The binder covered a surface of the UPF0235 protein BegalDRAFT_0095, from Gammaproteobacteria, made up of a β-strand, one side of a helix and a proline-rich loop near the C-terminus. The binder was a 113-residue nanobody, numbered here sequentially along its chain. All structures were computational predictions, and all outcomes were calculated from their interfaces rather than measured.

Target sequence: MTFYRWDGADLILSVHVQPRASQTNIVGVHQDRLKIRTTATPVDGQANAELIKLLAKTFGVAKSHITLLQGDTSREKRFKIQSPRQLPPFIEKNE

Starting nanobody: QVQLQESGGGLVQAGGSLRLSCAASGNISRTGIMGWYRQAPGKEREFVAAITLLRNTKYADSVKGRFTISRDNAKNTVYLQMNSLKPEDTAVYYCASIYPRYWGQGTQVTVSS

In the starting model, the binder's CDR1 lay against target Q23, N25, I26 and R37, while CDR2 followed the strand from V27 to V29. Binder I33, F47, A50, T52, K58 and I98 gathered around target P89 and F90, and binder Y99 rested on the helix. Each round added substitutions to the baseline, the best design up to that point.

Round 1 tested G32A/L54G, which was predicted to be severely damaging. Binder G32 in CDR1 had grazed target N25 and I26, and binder L54 in CDR2 had packed on V27 and G28. The variant had no reliable pose. Crowding at 32 or loss of the leucine's hydrophobic cover could each have contributed.

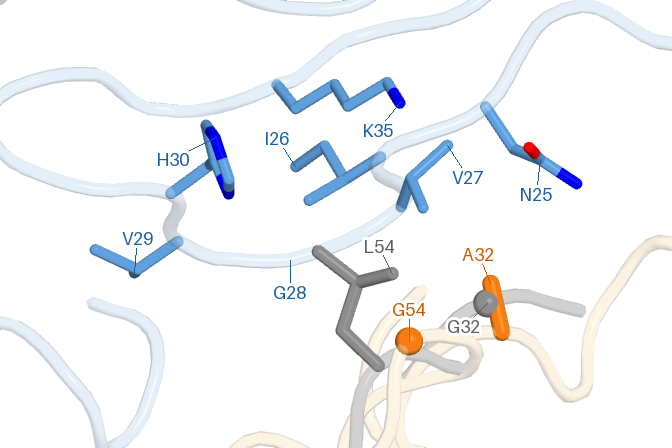
G32A/L54G is shown near target N25 to H30, with old side chains in gray, new ones in orange and target residues in blue. The close-ups each come from a single predicted structure, whose polar contacts are dashed; the description keeps to bonds found in a majority of the models.

In round 2, T52Y was far inferior by the score. The CDR2 threonine had fitted against target G28 and F90, and with tyrosine the binder could not be placed confidently, suggesting too little room for a ring.

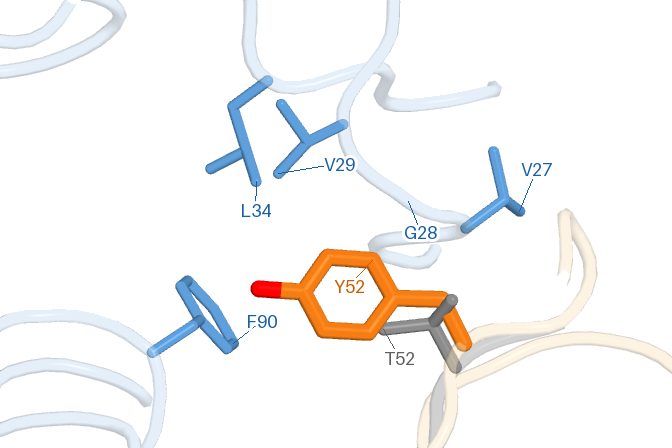
T52Y is shown with target V27, G28, V29 and F90.

A50G/Y99F, in round 3, was predicted to be neutral, and the baseline was retained. In CDR2, A50 had packed on target P89 and F90, whereas glycine only brushed F90. In CDR3, the ring at 99 lost its hydroxyl and moved from target L54 and K57 to I26, T58 and P88. These contacts may have offset those lost.

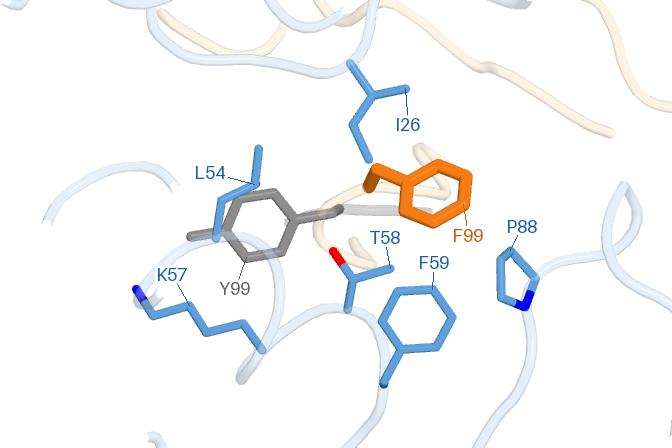
Y99F is shown among target I26, L54, K57, T58 and P88.

Round 4 combined A50F/Y99F and was predicted to bind worse, with no dependable pose. It differed from the previous variant only at position 50, implying that a phenylalanine was too large for the space beside target P89 and F90.

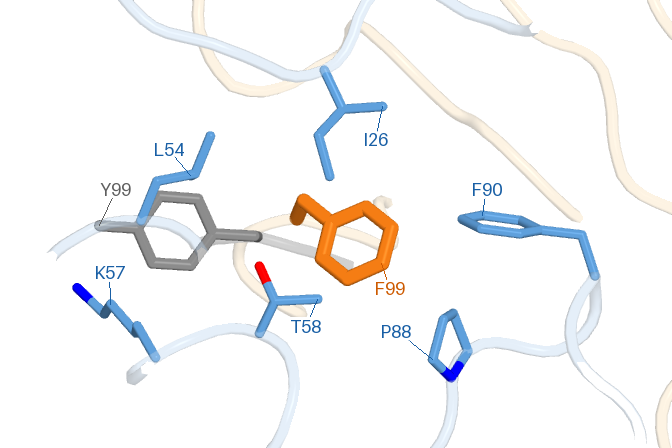
Y99F is shown with target I26, L54, K57, T58, P88 and F90.

The round 5 substitution, I98T, was predicted to be beneficial and entered the baseline. This CDR3 residue shifted from target P89 to P88, while binder I33 gained contact with P89 and binder K58 packed against target E92. The smaller threonine may have let the proline-rich loop settle closer.

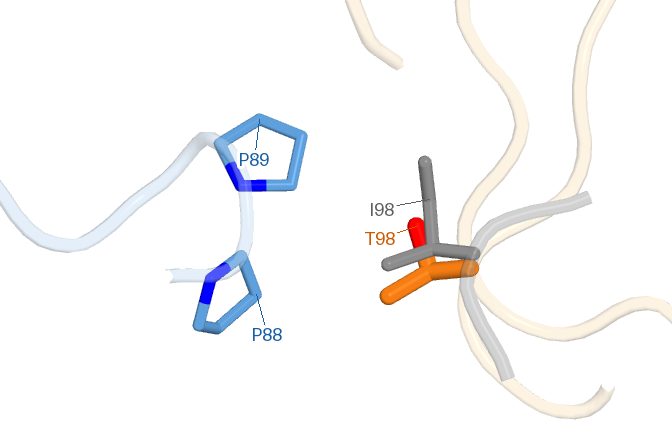
I98T is shown beside target P88 and P89.

N56D, in round 6, was inferior by the score. The CDR2 asparagine had hydrogen-bonded to the backbone of target V29 and packed on V29 and F90. Aspartate kept a hydrogen bond but lost the packing, perhaps because a charged group is costlier to bury against nonpolar residues.

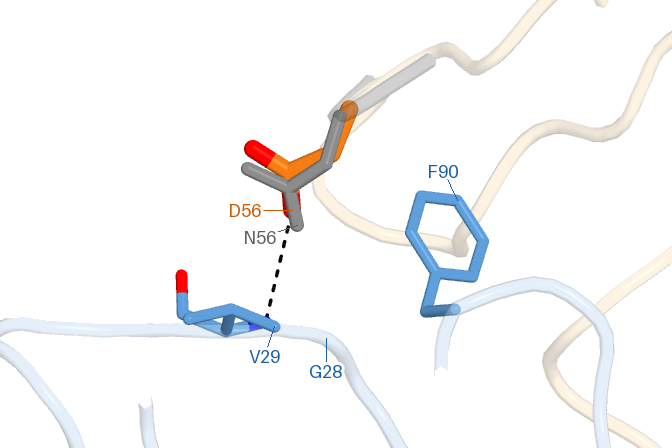
N56D is shown with target G28, V29 and F90.

Round 7 introduced T52I, which was predicted to be strongly deleterious. The threonine's fit against target G28 and F90 gave way to an uncertain pose. As with tyrosine, added bulk was a plausible cause, although losing the small hydroxyl-bearing side chain may also have cost polar interactions.

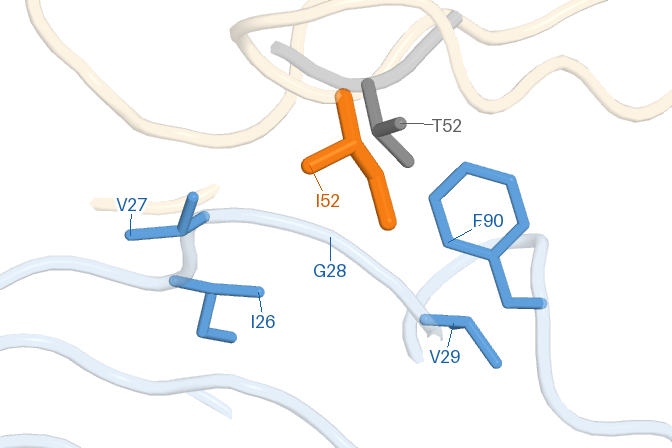
T52I is shown with target I26 to V29 and F90.

For round 8, R30D/T98L was predicted to bind worse. Binder R30 in CDR1 had packed on target Q23 and bonded to it through the backbone, whereas aspartate only grazed target K57. Leucine at 98 returned from P88 to P89, and binder Y99 gained target T58 and P88. However, binder S29 lost its hydrogen bond to Q23, I33 lost P89, and N56 lost F90. Neither substitution could be blamed alone.

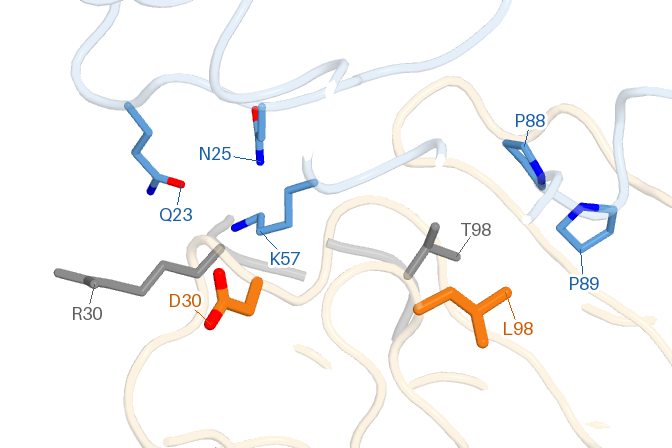
R30D/T98L is shown with target Q23, N25, K57, P88 and P89.

L54F/T57I was predicted to be deleterious in round 9. Binder L54 had packed on target V27 and G28 and shared a backbone hydrogen bond with V27. Phenylalanine packed on V27 and K35 without that bond, while binder position 57 remained at the fringe of F90. Contacts with target P89, F90 and E92 were lost elsewhere, suggesting that the pair had displaced CDR2.

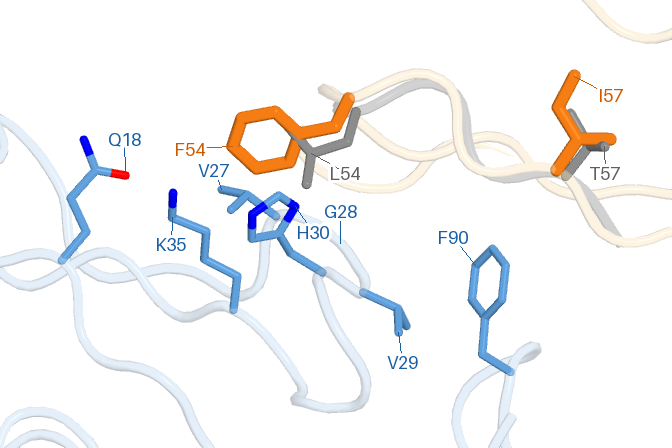
L54F/T57I is shown with target V27, G28, K35 and F90.

In round 10, N56Y was predicted to be highly damaging. No trustworthy pose remained, possibly because tyrosine could not reproduce the short amide's bond to the target V29 backbone while fitting beside F90.

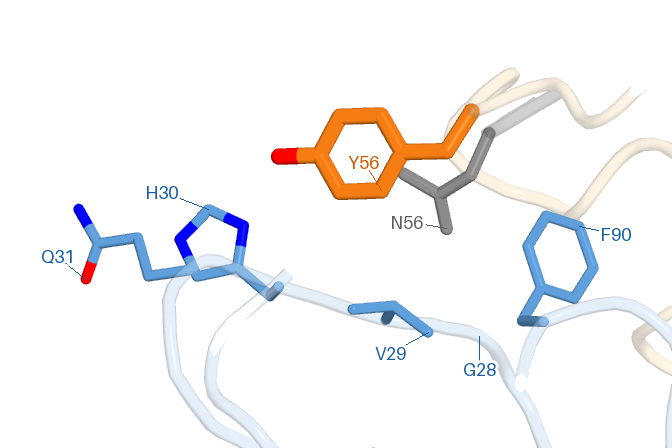
N56Y is shown with target G28 to Q31 and F90.

Round 11 tested S29G/N56S, which was far inferior by the score and left the pose unresolved. Binder S29 had hydrogen-bonded to target Q23 and, through the backbone, to N25 and R37. Glycine may have loosened CDR1, and serine at 56 may have fallen short of target V29, but the effects were not separated.

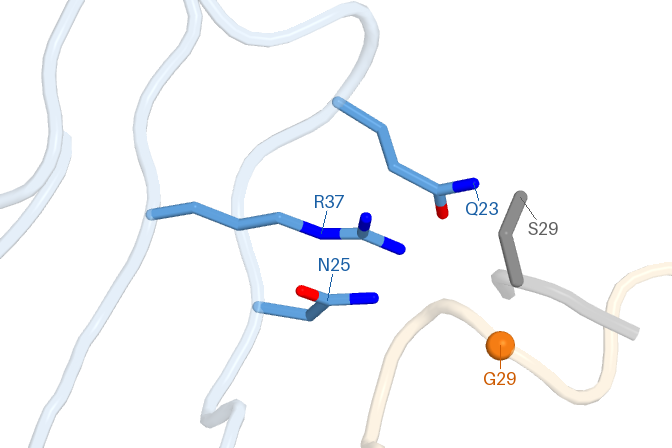
S29G is shown with target Q23, N25 and R37.

N56W/T57W, in round 12, was predicted to bind much worse. Two bulky indoles replaced the asparagine bonded to target V29 and the threonine at the edge of F90. The model gave no convincing placement, consistent with crowding along the strand.

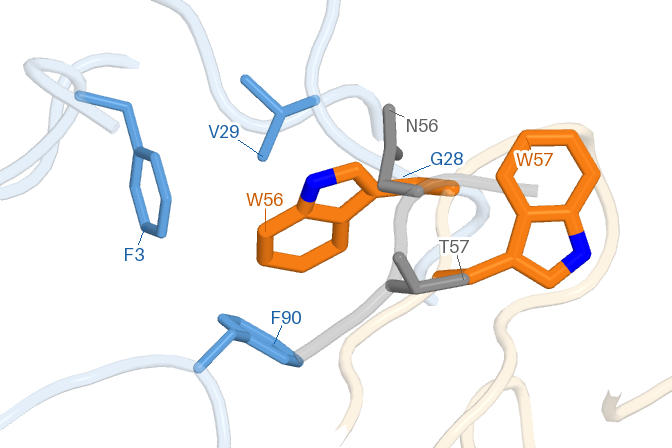
N56W/T57W is shown with target F3, G28, V29 and F90.

The round 13 substitution, N56R, was predicted to be severely deleterious, again without a reliable pose. Arginine can donate hydrogen bonds, but its length and charge probably suited the site between target V29 and F90 poorly.

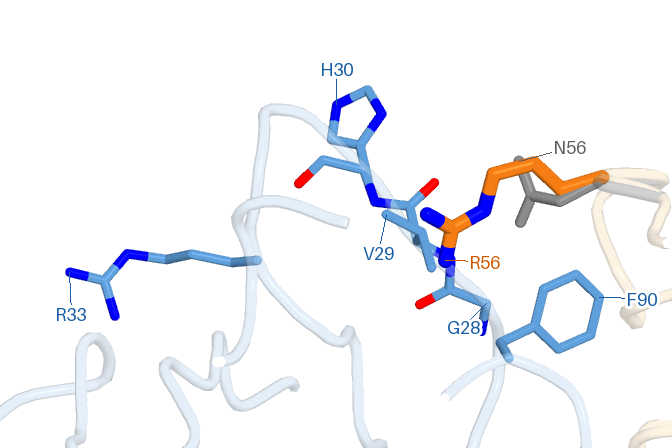
N56R, overlaid on the earlier design's pose, is shown with target G28, V29, H30, R33 and F90.

In round 14, S29D was inferior by the score. The serine's hydrogen bonds with target Q23, N25 and R37 gave way to a marginal contact with Q23, and binder K58 no longer packed on E92. An acid here apparently disturbed the local geometry rather than pairing with R37.

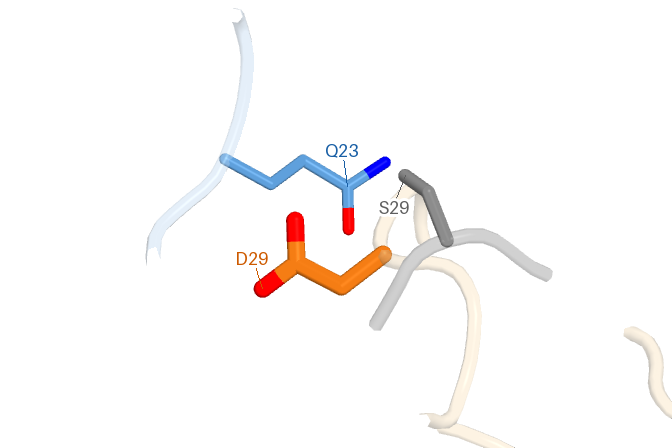
S29D is shown beside target Q23, with the old binder overlaid on the new pose.

Round 15 paired N56W/T98V and was predicted to be very damaging. Neither the bond to target V29 nor the packing on P88 could be assessed, because the pose was uncertain. Earlier results with large residues at 56 made tryptophan the likelier cause, though it was never tested alone.

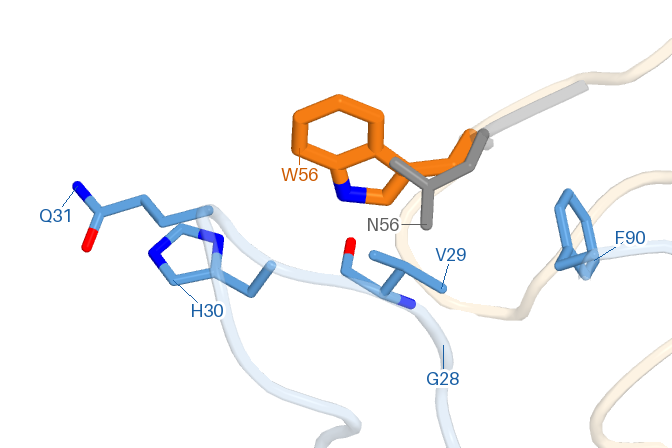
N56W is shown with target G28 to Q31 and F90.

T57K, in round 16, was predicted to be advantageous and was carried forward. Both residues at this CDR2 position only skimmed target F90, and binder K58 lost its packing on E92. The contacts did not explain the gain.

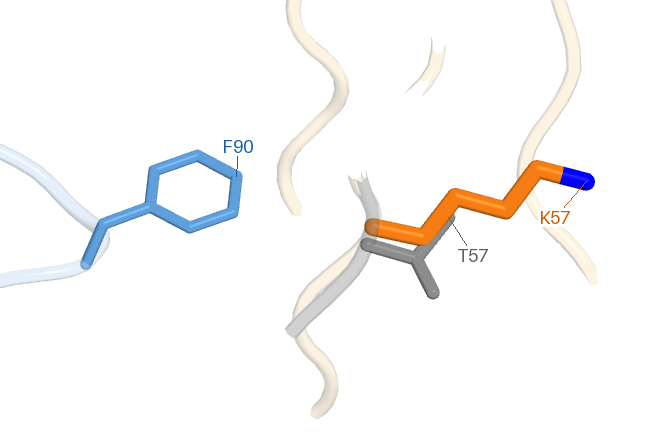
T57K is shown near target F90.

For round 17, L54P was predicted to bind far worse. The binder leucine had covered target V27 and G28, and the variant could not be positioned with confidence. Proline restricts the backbone and lacks an amide hydrogen, so it may have distorted CDR2 along the strand.

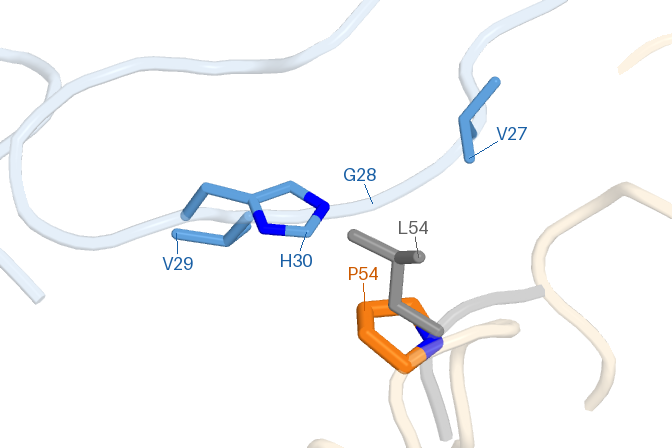
L54P is shown with target V27 to H30.

In round 18, R30E/T52S was superior by the score and became the baseline. Binder R30 had made backbone hydrogen bonds with target Q23 and N25. Glutamate kept the N25 bond, packed on Q23 and formed a salt bridge with target R37. Serine at 52 retained F90 but not G28, and binder A50 lost F90. Charge complementarity was a plausible source of the gain, although neither substitution was isolated.

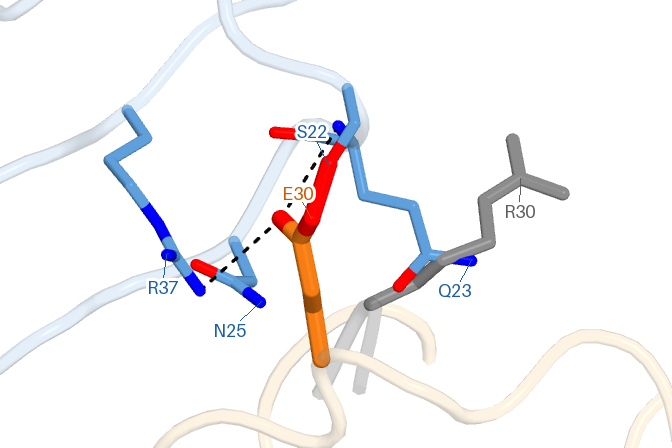
R30E is shown with target S22, Q23, N25 and R37, with the old binder overlaid on the new pose.

Round 19 tested E30D/N56D, which was predicted to be strongly deleterious. The shorter acid at 30 barely reached target Q23, N25 and R37, losing the salt bridge and backbone bond. Aspartate at 56 kept its bond to the V29 backbone and its F90 contact but no longer packed on V29. Both changes probably contributed, since N56D alone had been unfavorable in round 6.

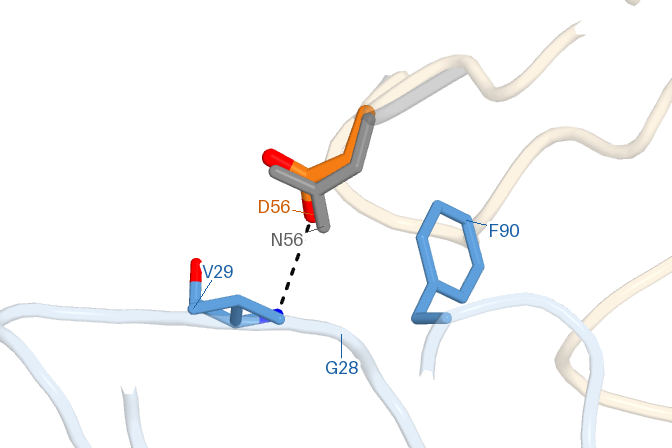
N56D is shown with target G28, V29 and F90.

The best design overall came from round 18 and carried R30E/T52S/T57K/I98T. It had a confidently modelled interface and was predicted to bind far better than the starting nanobody.

Final nanobody: QVQLQESGGGLVQAGGSLRLSCAASGNISETGIMGWYRQAPGKEREFVAAISLLRNKKYADSVKGRFTISRDNAKNTVYLQMNSLKPEDTAVYYCASTYPRYWGQGTQVTVSS

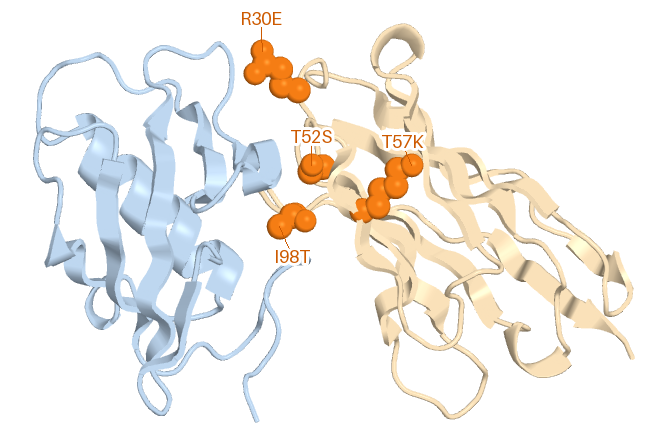
The final complex is shown with the target in pale blue, the binder in pale orange and the side chains that differ from the start as orange spheres.

The predictions favored a binder that followed the target strand closely. Binder I33 and L53 made backbone hydrogen bonds with target I26 and V27, binder L54 covered V27 and G28, and the compact, neutral amide of N56 bonded to the V29 backbone. Target P89 and F90 were met by nonpolar I33, F47 and A50 and a small hydroxyl-bearing residue at 52, while binder Y99 covered target I26, L54 and K57. At the edges, the models favored opposite charges with enough reach, pairing binder E30 with target R37 and binder K58 with target E92. Threonine at 98 and lysine at 57 were also preferred, the latter for no evident structural reason.

The predictions argued against bulk at binder positions 50 and 52, aspartate at 29, proline at 54 and every replacement tried for N56. Aspartate at 30 and glycine or phenylalanine at 54 appeared only in unfavorable pairs, so the evidence against them was less direct.